Designing a minibinder for the small subunit of assimilatory nitrite reductase

Let's begin with a leucine. It lay on a strand of our target, the small subunit of assimilatory nitrite reductase, in the middle of the patch covered by a 63-residue minibinder. All the structures and binding effects here were computed, and none was measured.

Here is the target: MNWLDICSLDEINPLGSRVVAGPKGDIAIFRAADDQVFALDDRCPHKGGPLSQGLIYGKRVACPLHNWQIELESGEAVAPDQGCAHRHPVRVENGRVLLGLDSVALCA

And here is the starting binder: PLSNRIFTLRFQSSSGEEFGVRFSPETAKAYRSVLRSVLSEDDAERIYRIMLEMIALEEREEQ

In silico complex, binder last:
């Protein structure tokens, strides 16, 4: 797997996100309040709303178009909604956010 | 154009839960419903009005 160095963690606000252009569309990288990071396609599984402009709280994001809630850890919609946003590997190493773009889809 | 402008807001609900949002004038159109789905009615209305005021203030400064 090839890890792409995206930015310093400090460049993503807590409870915020950063959008990166990926080979198959935009990817949103989210930072939780405890500094964990998560990467999902920047589109809600319902109607494609930009998750990077969603309401972030805890480990969830609420889509701005129709308020589907997505679990950041799994990419799965919170019940009763069904669907998932595609996950991408992401990690923090030495304060740098690294994104894995060679990986297979991680969403069930 | 303002449709590409990204605003950021971090706030706390009356129950103490913390939230973050990045929004544009386009996505703000639907935000009243989104806020009401996770916040009390009073909190949702207050935050929604702040979002609209942030956009309106930026429009005035562009003149």

That leucine was target L55. Around it gathered binder F11, F19 and V21 from the two strands, and L35 and V38 from the first helix. Binder G20 paired backbone to backbone with target I56, while binder S24, T27 and Y31 hydrogen-bonded to target Q53. Each design was compared with the parent sequence, meaning the best one up to that point. Mutations always refer to the binder.

Design R22→G behaved as a weaker binder in the prediction. On the second strand, the arginine had rested against target S17 and hydrogen-bonded to it, whereas glycine only skimmed the surface. Some binder contacts with target Q53 also went, so perhaps the flexible glycine loosened its surroundings.

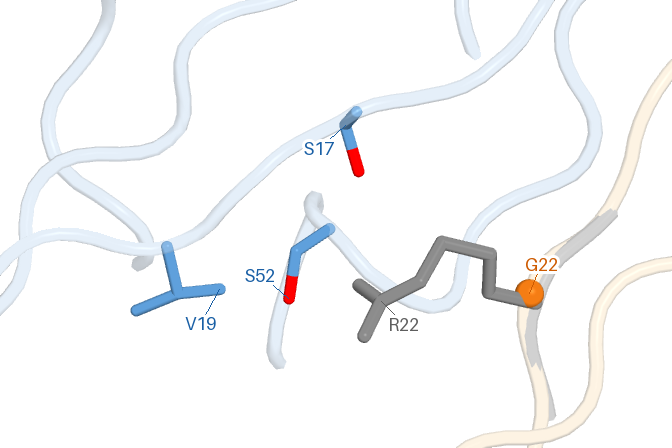
R22→G near target S17, V19 and S52, with the old side chain gray, the new one orange and target residues blue. Only one of the repeated predictions is pictured each time, with dashes for its possible hydrogen bonds; the text goes by what most predictions agree on, which may be fewer bonds.

Next came Y31→L, whose predicted binding was far weaker than the parent's. From the first helix, the tyrosine had hydrogen-bonded to the backbone of target Q53 and L55 and leaned on P64. Leucine has neither the hydroxyl nor the ring, which may be why this binder could not be placed reliably.

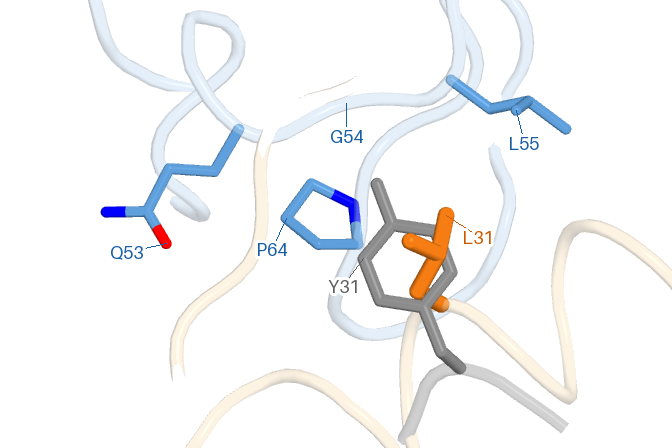
Y31→L laid onto the parent's pose, with target Q53, G54, L55 and P64.

The computed effect of G20→W + R22→N was a large reduction in binding. Tryptophan reached target N13, but the backbone pairing with I56 disappeared, and asparagine only grazed target S17. A bulky side chain may have pushed the paired strands apart, though this design alone could not separate the mutations.

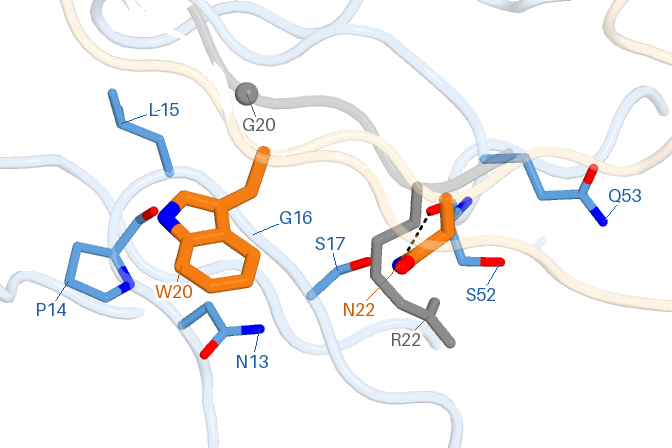
G20→W + R22→N with target N13 through S17, S52 and Q53.

Design L35→Y + V38→A was modelled as a much poorer binder. Both helix positions lost their hold on target L55, although alanine still met Y57. Binder Y31 and L39 now lay against that leucine, but Y31 gave up its hydrogen bonds to the target backbone, suggesting that the helix had settled less favorably.

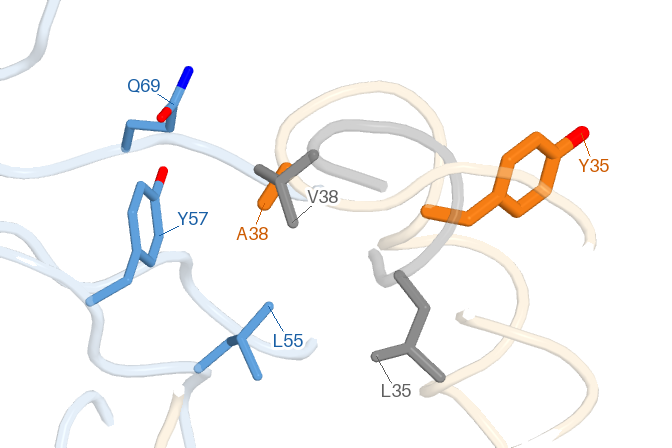
L35→Y + V38→A beside target L55, Y57 and Q69.

For V21→I, predicted binding was on par with the parent's. Isoleucine, another branched residue comfortable in a strand, met target L55 just as valine had. Binder Y31 added a hydrogen bond to the backbone of target G54 without evident benefit, and the valine stayed.

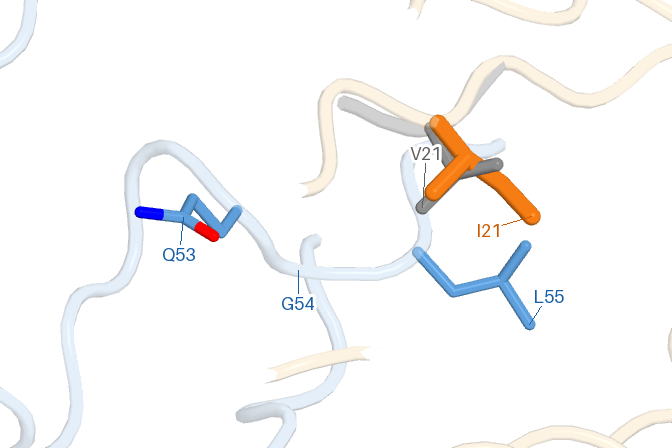
V21→I beside target Q53, G54 and L55.

The effect of R10→P was a drop in predicted binding. This first-strand arginine had only brushed target P14 and L15, so there was little direct contact to lose. But proline lacks a backbone amide hydrogen and may have distorted the sheet, which would fit binder V21 slipping off target L55.

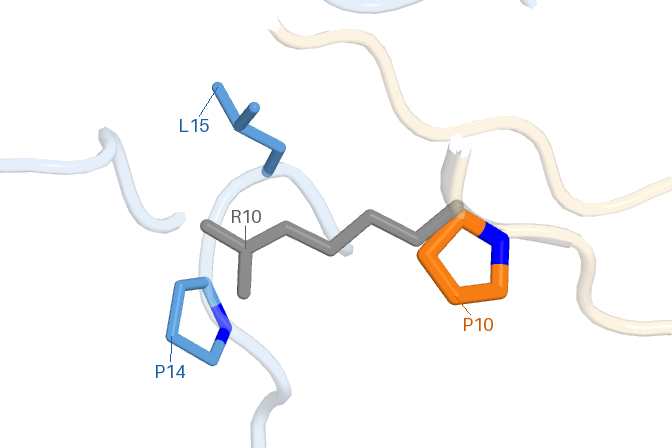
R10→P near target P14 and L15.

Design A30→S + L35→F came out of the calculation as a compromised binder. In the first helix, serine gained a hydrogen bond to the backbone of target P64, and phenylalanine kept the contact with L55. However, binder S24 lost its bonds to target Q53, and T27 no longer nestled against that glutamine. Those losses may have outweighed the gains.

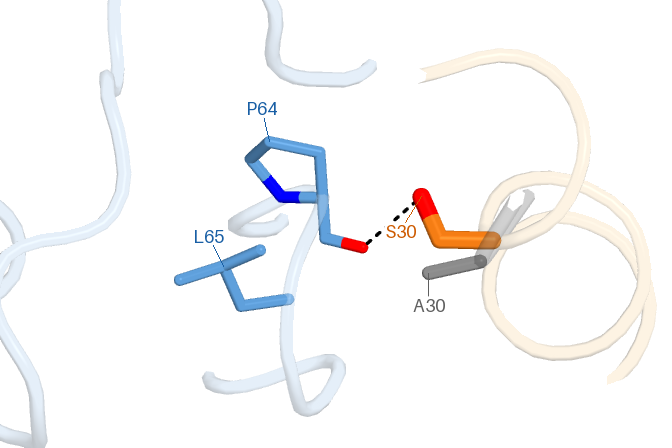
A30→S beside target P64 and L65.

With R22→N + E58→A, predicted binding was stronger, and this design became the parent sequence. The short asparagine hydrogen-bonded to the backbone of target S17, replacing arginine's contacts with that residue. Binder position 58, on the second helix, had no lasting contact before or after, though an indirect contribution remained possible. Seeing asparagine tolerated here also made tryptophan the likelier culprit in G20→W + R22→N.

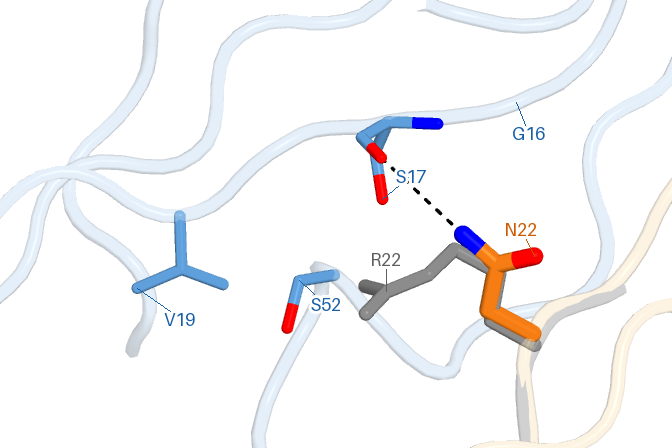
R22→N with target G16, S17, V19 and S52.

Judged against this new parent, the computed effect of F11→Y + S33→N was neutral. The more polar ring on the first strand let go of target L55, and asparagine, like serine before it, hardly reached target N67. New contacts from binder I6 and N22 to target Q53 may have compensated. Neither mutation was kept.

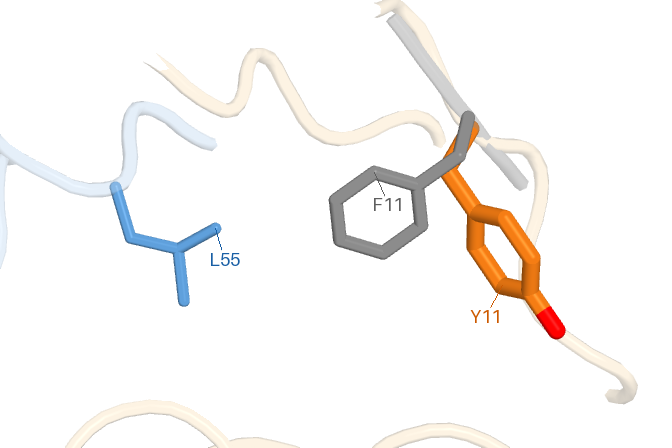
F11→Y near target L55.

Design E17→V + V21→W behaved as a severely weakened binder in the prediction. On the second strand, position 17 remained at the fringe of target Y57, and tryptophan still lay against target L55. Such a large ring might strain a space that suited valine and isoleucine, but the contacts did not explain the loss.

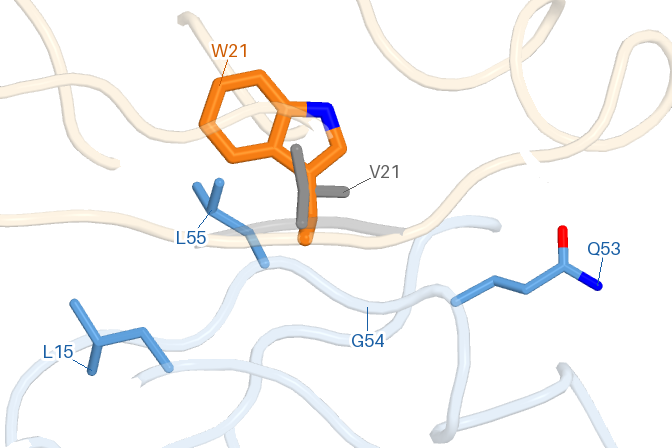
V21→W among target L15, Q53, G54 and L55.

Then came V38→H, whose modelled binding was stronger than the parent's. Histidine preserved valine's contacts with target L55 and Y57, extended to Q69 and hydrogen-bonded to N67, while binder S37 eased away from that asparagine. A ring carrying polar nitrogens plausibly suited this border between hydrophobic and polar surface. As the only mutation, it could take the credit, and it joined the parent sequence.

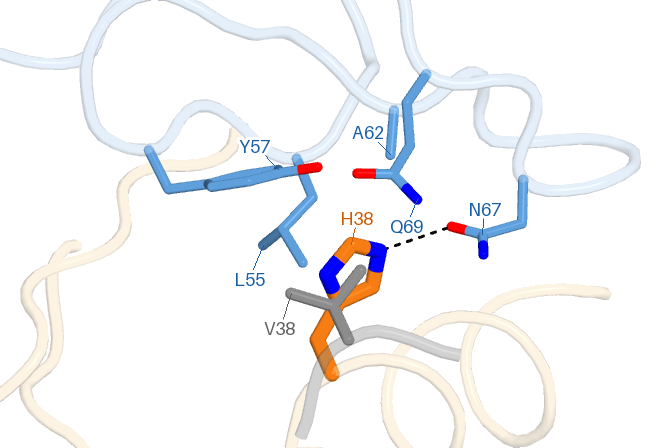
V38→H with target L55, Y57, A62, N67 and Q69.

The predicted effect of F11→M + G20→I + S24→H + H38→K was a steep loss of binding, and no dependable arrangement of the complex emerged. In the parent, F11 and H38 had flanked target L55, G20 had paired with target I56, and S24 had bonded to target Q53. With so much disturbed at once, no single mutation could be blamed.

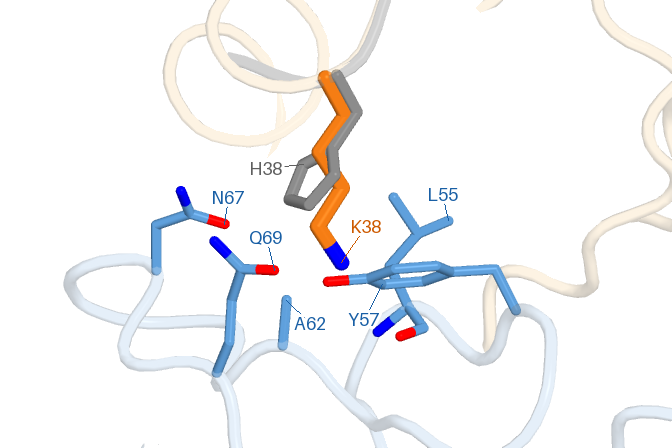
H38→K laid onto the parent's pose, with target L55, Y57, A62, N67 and Q69.

Design G20→E + S24→F + A30→I + L35→F was computed to be a far poorer binder, and its position on the target was uncertain. Each mutation added bulk. Glutamate may have crowded the pairing with target I56, and phenylalanine could not supply serine's side-chain bond to target Q53, but the individual costs remained unknown.

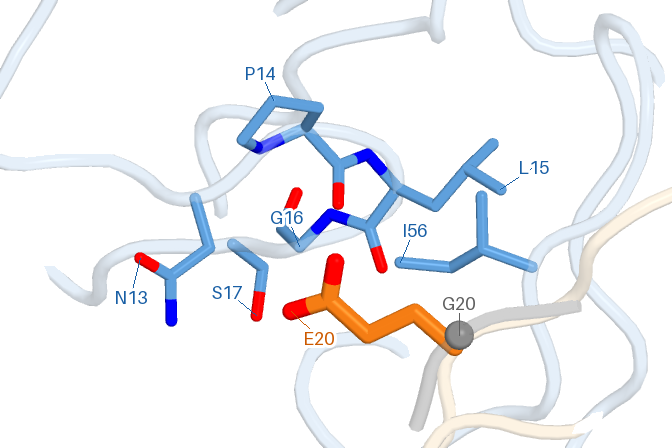
G20→E laid onto the parent's pose, with target N13 through S17 and I56.

For T8→P + F19→Y + A30→G + R32→M, predicted binding exceeded the parent's, and all four mutations were carried forward. Tyrosine on the second strand covered target L55 and Y57 as phenylalanine had. Proline on the first strand stayed at the edge of target N13, and the new helix residues, G30 and M32, made no persistent contact. Binder N22 even lost its bond to target S17, and L35 its contact with target L55, so the contacts left this gain unexplained.

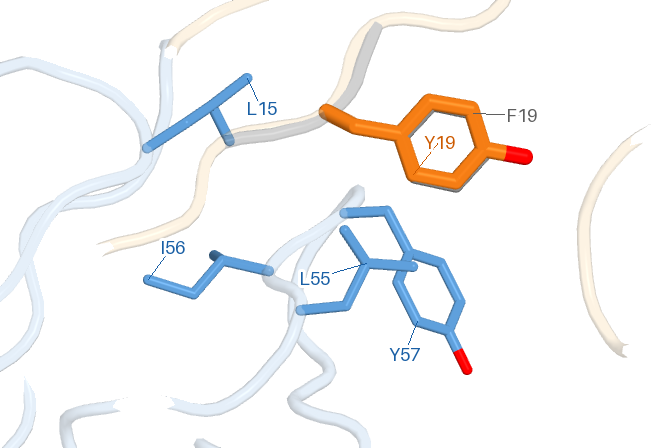
F19→Y beside target L15, L55, I56 and Y57.

The effect of I6→V on computed binding was neutral, so isoleucine remained. The shorter loop side chain no longer reached target Q53, while binder N22 recovered its hydrogen bond to target S17. Either these changes offset each other or neither mattered much.

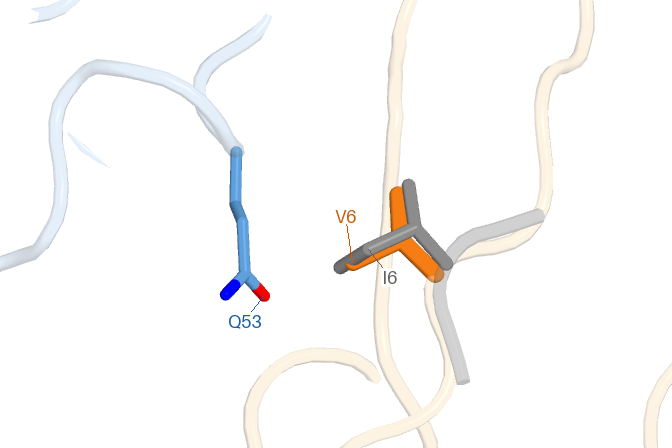
I6→V near target Q53.

Design P25→A + T27→Y was modelled as a weaker binder. Early in the first helix, position 25 stayed clear of the target either way. Tyrosine spread across target P50, Q53 and L65 but gave up threonine's hydrogen bond to Q53 and its contact with P64. Binder Y31 also lost its bond to the backbone of target L55. The added packing apparently did not repay the polar losses, although removing the proline could have mattered too.

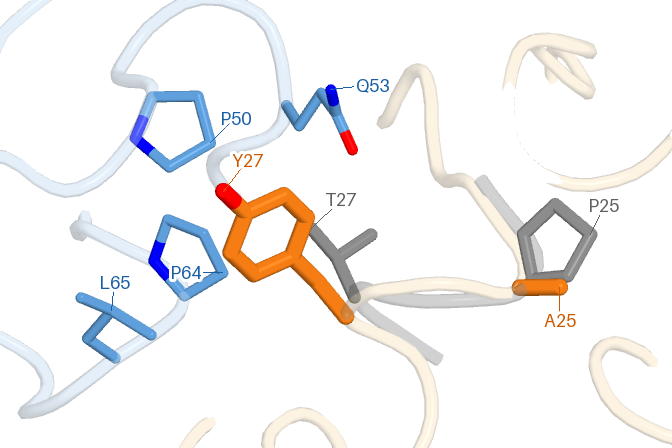
P25→A + T27→Y with target P50, Q53, P64 and L65.

With G20→M + V21→R + N22→S + T27→Q, predicted binding fell far below the parent's, and the binder found no trustworthy placement. These mutations replaced the glycine paired with target I56, put a charge near target L55, shortened a peripheral side chain and lengthened one that had bonded to target Q53. Any of them could have contributed.

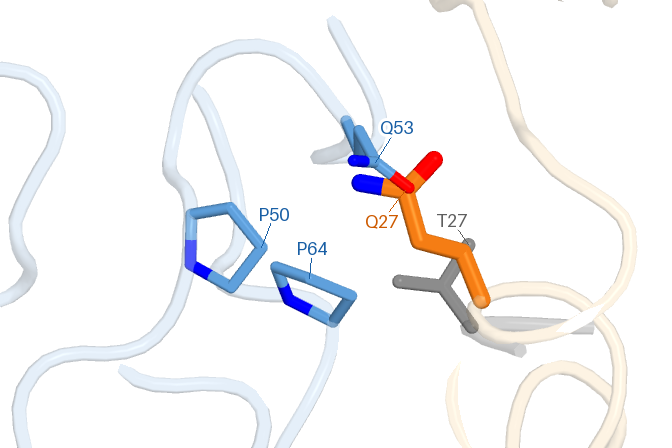
T27→Q laid onto the parent's pose, with target P50, Q53 and P64.

The best design overall therefore carried T8→P + F19→Y + R22→N + A30→G + R32→M + V38→H + E58→A. It was predicted to bind far better than the starting binder, and its interface was modelled with confidence.

Here is its sequence: PLSNRIFPLRFQSSSGEEYGVNFSPETAKGYMSVLRSHLSEDDAERIYRIMLEMIALAEREEQ

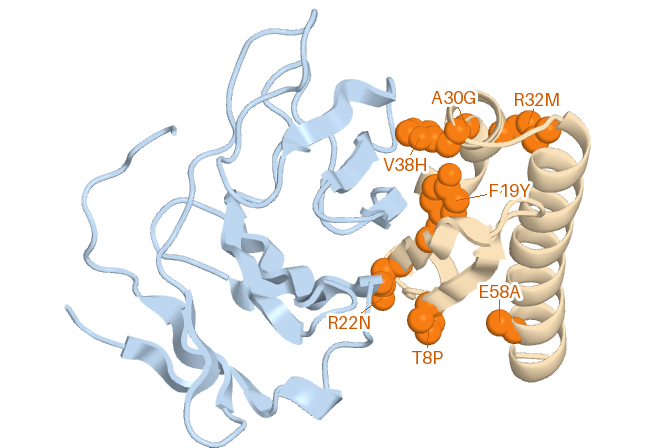
The whole final complex, with the target pale blue, the binder pale orange and side chains that differ from the start shown as orange spheres.

So what did this target want? The predictions favored a cover over target L55 and Y57, made of aromatic rings at binder positions 11 and 19, valine at 34 and histidine at 38. That histidine, which also reached target N67 and Q69, was the only improvement traced to a single mutation. Beside this cover they favored hydrogen bonds: glycine at binder position 20 pairing with target I56, small hydroxyl side chains at 24 and 27 engaging target Q53, and tyrosine at 31 reaching the target backbone. Valine or isoleucine served at binder position 21, and the best design had asparagine at 22 and leucine at 35.

As for what to avoid in the binder, the predictions argued directly against leucine at 31, glycine at 22 and proline at 10. Every design that replaced G20 fared far worse, and large rings at 21, 24, 27 or 35 appeared only in losing designs, although all of these came with other mutations. On the whole, the predictions favored keeping the strand pairing and the bonds around target Q53 intact, and extending the interface at its polar rim.